# A nanobody against a bacterial DUF1858 protein

The target is a bacterial protein containing a DUF1858 domain, and the sequence here may represent just one domain of it.

Target sequence: MKLPITGDTLIEDVVRAYPKSVSVFLEFGIRAIVCGDVIWGTIKDEAERVGADLEKLLEALNKLTEERQIPTI

Starting nanobody: QVQLQESGGGLVQPGGSLTLSCAASGYTFSDYAHGWFRQAPGKENEGVAAISPGGKYTTYADSVKGRFTISRDNAKDTVYLRMNSLKPEDTAIYYCASLRGFTRKASAADYWGQGTQVTVSS

A model of the two together, with the target as the first chain:
């Protein structure tokens, strides 16, 4: 999956790569899994739909990618 | 029936402290983000602080960072705003709101309280 996570990134791709992102989405008012399926669409579109702060959401999601990476060099 | 009721406002001297409370009923409190908003005469509504449904994330207006702390108690369906080092500029009516998403934007509010007056004057 391409990093960094942006507003154009698909929610499905983030959830698949970083399962802990489901709880982050929920804290922003976004239910990423409904009836056992990951919802469709981009992070930007879903944040707009619920009125969540997109910049703060992207900051929180990108911190997940940092917690599991080993620094190169 | 949804209710949000603020309390804890009042008159305080500069440098003083107040803690506002907002008691919620009539909805699933733990499913919602909540925020504090304020409006002073002649000024626009300002989103002061917001807290995520589980309390993991908080955000503050630059004007209050380091002085104000938002918290919540989901067992009591209550959100708090602890205000320290109060300044005359903090004088306003403070409103609690239930938010669909975690933001300081008033447009995300579904439910509002009636407001509580905070006056900071010598």
């Amino acid at each position: 999956m391409k990093l960094p996570i942006t507003g154009d990134t698909l929610i499905e791709d983030v959830v698949r790569a970083y399962p802990k992102s489901v709880s982050v989405f929920l804290e922003f008012g976004i239910r990423a899994i409904v009836c056992g399926d990951v919802i469709w669409g981009t992070i930007k579109d879903e944040a707009e739909r619920v009125g969540a702060d997109l910049e703060k959401l992207l900051e929180a999601l990108n911190k997940l990618t940092e917690e599991r990476q080993i620094p190169t060099i | 029936q949804v209710q949000l009721q603020e309390s804890g406002g009042g008159l305080v001297q500069p440098g003083g402290s107040l803690t506002l409370s907002c008691a919620a009923s009539g909805y699933t409190f733990s499913d919602y983000a909540h925020g504090w908003f304020r409006q002073a005469p002649g000024k626009e509504n300002e989103g002061v602080a917001a807290i995520s449904p589980g309390g993991k994330y908080t955000t503050y207006a630059d004007s209050v960072k380091g002085r104000f702390t938002i918290s919540r108690d989901n067992a009591k369906d209550t959100v708090y705003l602890r205000m320290n080092s109060l300044k005359p500029e903090d004088t306003a009516i403070y409103y609690c709101a239930s938010l669909r998403g975690f933001t300081r934007k008033a447009s995300a509010a579904d439910y509002w309280g009636q407001g509580t007056q905070v006056t900071v004057s010598s």

The site combines helical target residues, including E27, F28, V50, K56 and A60, with loop residues such as G29, G51, A52 and D53. The nanobody reaches it through its CDR2 and CDR3 loops. Numbering runs sequentially along each chain and follows no antibody scheme.

All structures and outcomes here come from computation, not measurement. Each round mutates the parent, the best nanobody so far, and is compared with it.

## CDR2 and the helix carrying target E27

Round 1. What does K56→S do in the nanobody?

Prediction: Affinity is expected to stay about the same, so the parent is kept. Like lysine, serine lies against target E27 and hydrogen-bonds to it through the backbone, while nanobody G55 adds another backbone bond. The lysine's charge appears dispensable.

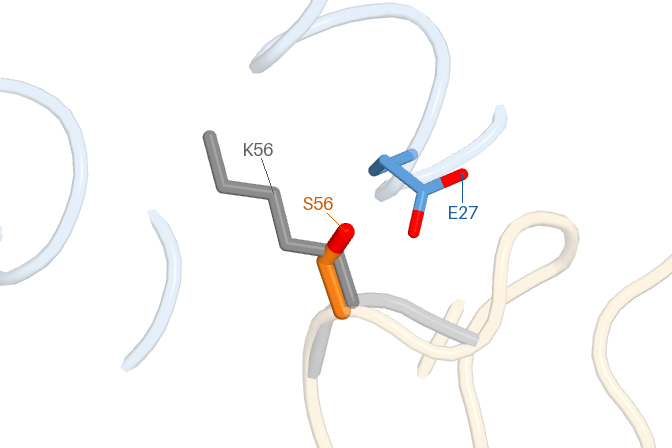
K56→S beside target E27, with the old side chain gray, the new one orange and target residues blue. Dashes in these pictures mark polar contacts in a single prediction; the description keeps to bonds found in a majority of the models.

Round 2. How does S52→D fare?

Prediction: The variant is predicted to bind far more weakly and is dropped. The parent's serine touches and hydrogen-bonds to target E27; with aspartate, no reliable binding arrangement emerges. Replacing a hydrogen-bond donor with a negative charge beside glutamate is a plausible cause.

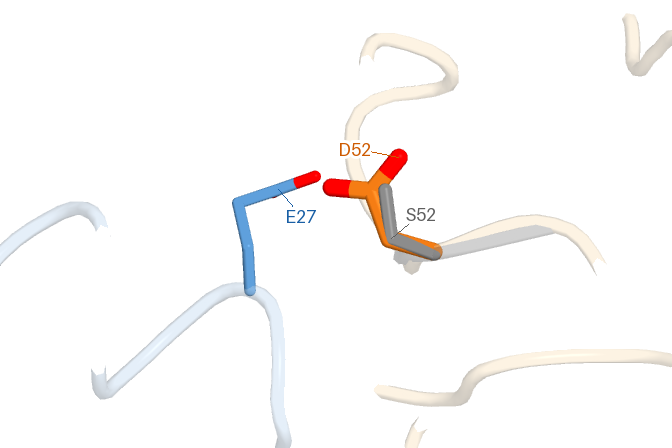
S52→D near target E27, overlaid on the parent's pose.

Round 3. What follows from Y57→K?

Prediction: This mutation is predicted to impair binding severely, and the parent stands. Tyrosine rests against target E27, F28 and A60, whereas the lysine variant cannot be placed with confidence. A flexible, charged chain probably cannot replace the broad ring on this partly nonpolar surface.

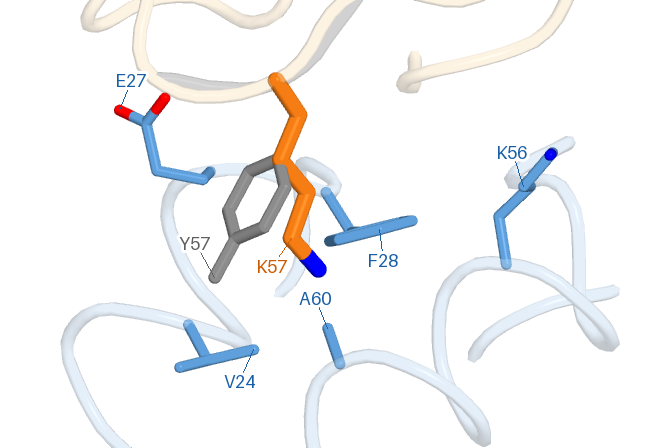
Y57→K overlaid on the parent's pose, with target V24, E27, F28, K56 and A60.

Round 4. What is the effect of G54→L?

Prediction: The variant is predicted to bind more tightly and becomes the parent. Leucine keeps glycine's backbone hydrogen bond to target E27 and also packs against that residue. The extra contact surface may explain the gain.

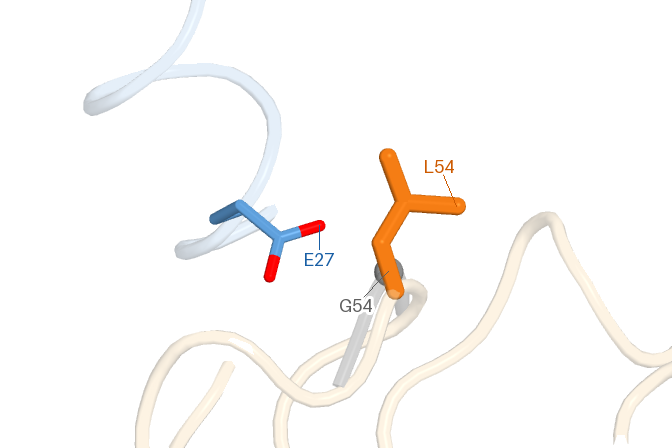
G54→L beside target E27.

## CDR2, CDR3 and the surface around target F28

Round 5. What happens with F102→Y?

Prediction: A large loss of affinity is expected, so phenylalanine stays. It leans on target F28 and forms backbone-to-backbone hydrogen bonds with target F28 and D53. Tyrosine leaves the complex without a dependable model, suggesting little tolerance for an added polar hydroxyl.

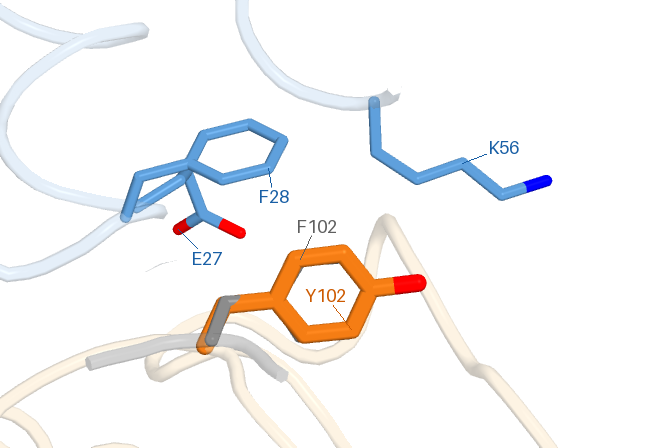
F102→Y with target E27, F28 and K56.

Round 6. How does the pair S52→V/G101→L perform?

Prediction: The pair is predicted to destabilize the complex greatly and is discarded. In the parent, S52 hydrogen-bonds to target E27, and the backbone of G101 bonds to that of target V50. The variant has no trustworthy placement, and either mutation could be responsible.

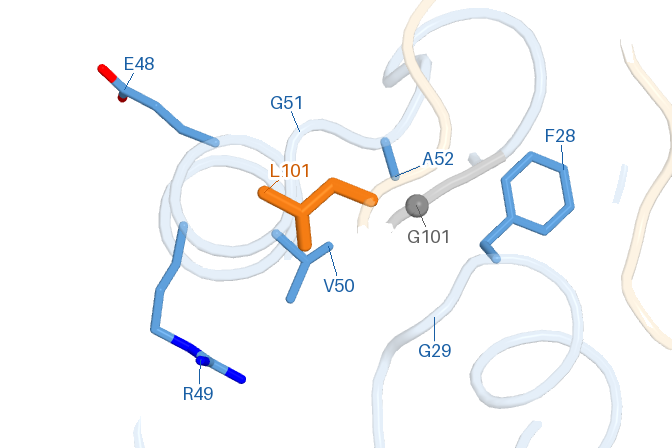
G101→L overlaid on the parent's pose, near target F28, G29 and E48 through A52.

Round 7. What about S52→K?

Prediction: Binding is predicted to be much weaker, and serine is retained. Lysine could in principle pair with target E27, yet no convincing complex forms in the model. With aspartate also disfavored, serine's small size and hydrogen bond seem to matter more than charge.

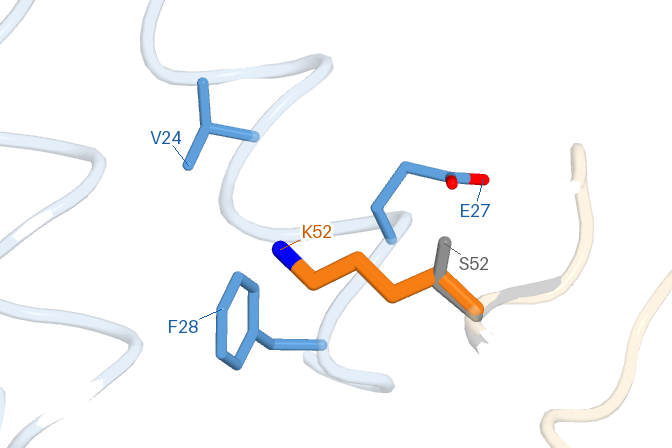
S52→K overlaid on the parent's pose, with target V24, E27 and F28.

Round 8. What comes of S52→G/G101→L?

Prediction: These mutations are expected to reduce affinity sharply and are not kept. Glycine removes the hydroxyl facing target E27, while leucine adds bulk where CDR3 meets target V50. The binding geometry becomes uncertain, and the two effects cannot be separated.

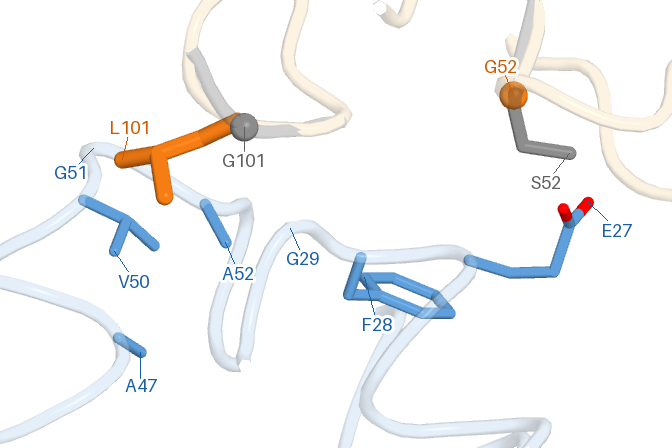
S52→G/G101→L overlaid on the parent's pose, near target E27, F28, G29 and V50.

Round 9. How does F102→V compare with the parent?

Prediction: It is predicted to bind far more weakly and is set aside, with no credible placement on the target. Valine is nonpolar but lacks the ring that meets target F28. Together with tyrosine, it suggests that this position needs both phenylalanine's shape and its nonpolar character.

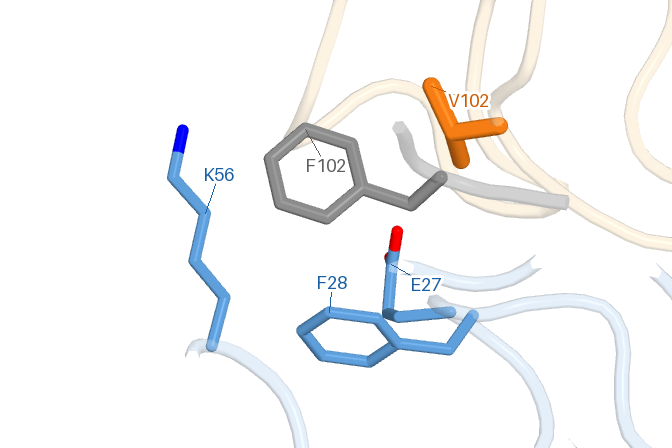
F102→V with target E27, F28 and K56.

Round 10. What does Y57→R/T103→D do?

Prediction: The combination is predicted to impair binding heavily, leaving the parent in place. Charges replace both the ring on target E27, F28 and A60 and the threonine on target G51, A52 and D53. No reliable pose results. Lost ring packing or repulsion from target D53 could contribute, but neither is isolated.

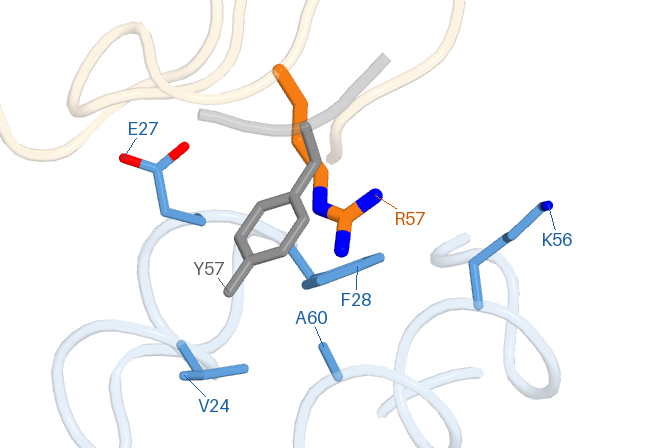
Y57→R with target V24, E27, F28, K56 and A60.

## The two loops and the edges of the site

Round 11. What is the outcome of P53→R?

Prediction: Essentially no change in affinity is expected, and proline stays. Proline touches target E27; arginine also reaches target L26 and forms a backbone-to-backbone hydrogen bond with E27. These extra contacts bring no clear net benefit.

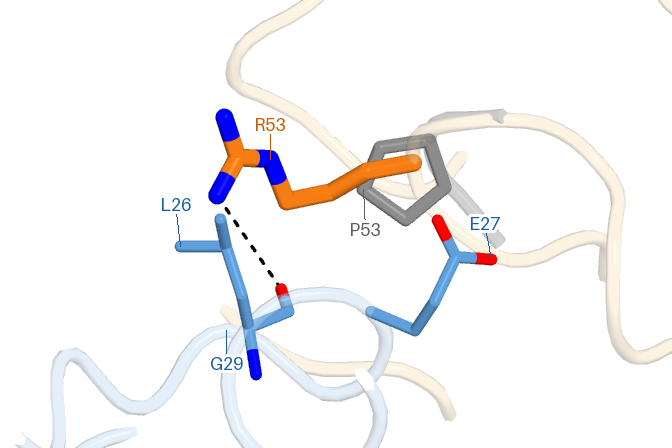
P53→R with target L26, E27 and G29.

Round 12. How does R104→L affect the complex?

Prediction: The mutation is predicted to stabilize the complex and is carried forward. Neither arginine nor leucine makes lasting contact with the target, so contacts do not explain the gain. An indirect effect on CDR3 shape or charge is possible.

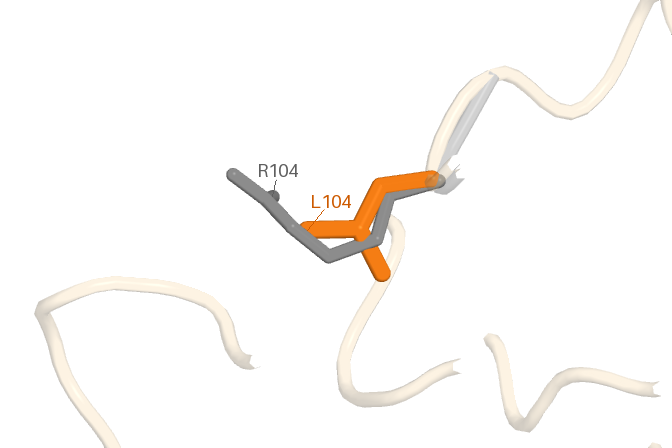
R104→L, with no target residue close enough to be drawn.

Round 13. What results from R100→M?

Prediction: Weaker binding is predicted, so arginine remains. It grazes target F28, G29 and V50, while methionine grazes only the latter two. Such faint contacts offer little explanation for the loss.

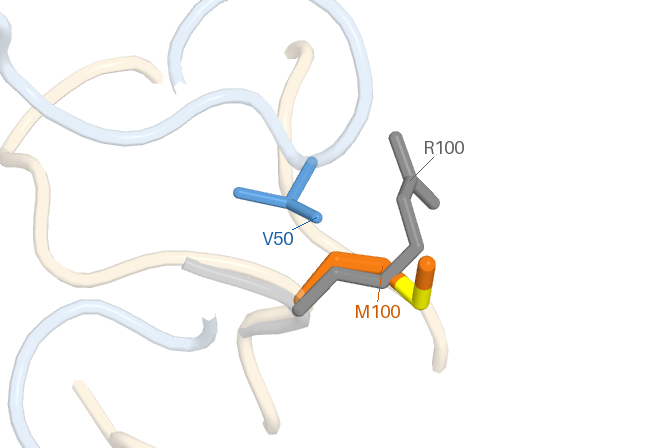
R100→M beside target V50.

Round 14. What happens with K56→N/G101→L?

Prediction: The variant is predicted to bind much more weakly and is dropped. Asparagine still touches and hydrogen-bonds to target E27. Leucine lies against target G51, but the backbone bond to target V50 disappears. Nanobody F102 also loses both backbone bonds, and T103 loses contact with target G51. Leucine displacing CDR3 is the likelier cause, although it is never tried alone.

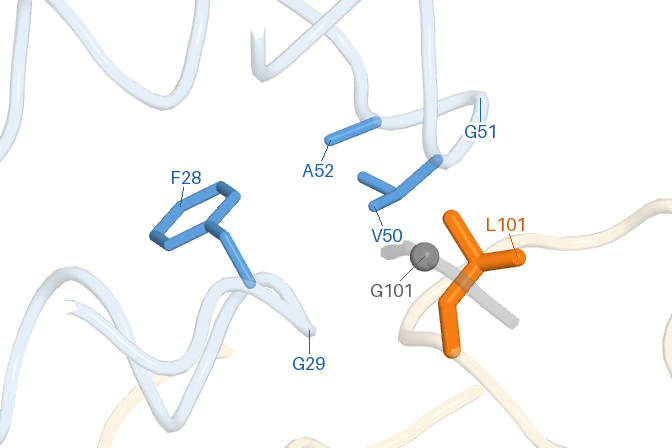
G101→L with target F28, G29, V50, G51 and A52.

Round 15. How does Y57→A/T59→I fare?

Prediction: A steep fall in affinity is expected, and the parent is unchanged. Alanine removes the ring on target E27, F28 and A60, while isoleucine replaces the threonine touching target K56. The model cannot settle on a bound arrangement. This fits a need for the ring, though isoleucine may contribute.

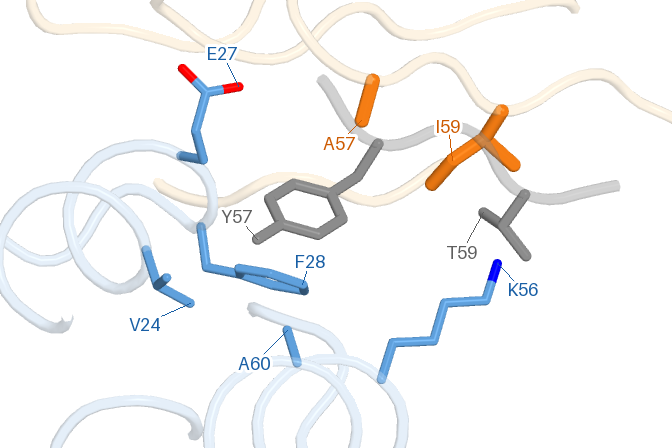
Y57→A/T59→I with target V24, E27, F28, K56 and A60.

Round 16. What is the effect of P53→L/G55→S?

Prediction: The pair is predicted to improve binding and is adopted. Leucine extends proline's contact with target E27 to G29 and adds a backbone-to-backbone bond with E27. Serine makes a backbone hydrogen bond to E27, which glycine only brushes. Elsewhere, nanobody D31 gains a salt bridge with target R31, and nanobody R100 settles against target V50. Neither mutation can be credited alone.

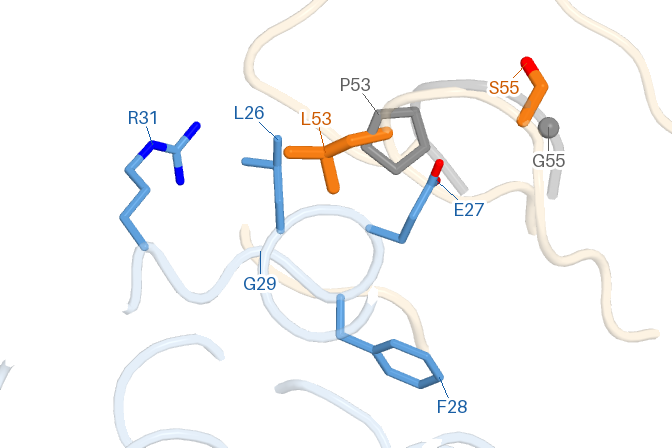
P53→L/G55→S with target L26, E27, F28, G29 and R31.

## The whole interface

The best design overall carries P53→L/G54→L/G55→S/R104→L. It is predicted to bind far more tightly than the starting nanobody, with a confidently modelled interface.

Final nanobody: QVQLQESGGGLVQPGGSLTLSCAASGYTFSDYAHGWFRQAPGKENEGVAAISLLSKYTTYADSVKGRFTISRDNAKDTVYLRMNSLKPEDTAIYYCASLRGFTLKASAADYWGQGTQVTVSS

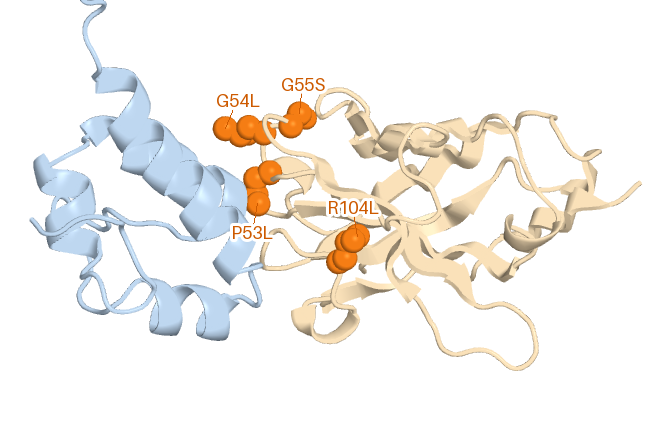
The final complex, with the target pale blue, the nanobody pale orange and side chains that differ from the start as orange spheres.

The predictions favor a CDR2 that surrounds target E27 with hydrogen bonds, many from the backbone. They favor a small hydroxyl at nanobody position 52, leucine at 54, and leucine at 53 paired with serine at 55. Nanobody position 56 accepts lysine or serine.

Target F28 appears to want two aromatic partners, nanobody Y57 and F102. In CDR3, the predictions also favor arginine at 100, leucine at 104, and keeping G101 and F102 backbone-bonded to the target. Nanobody T59, T103, A108 and D31 add contacts whose individual value is untested.

The predictions argue against charge at nanobody position 52, loss of the ring at 57, tyrosine or valine at 102 and, less certainly, bulk at 101.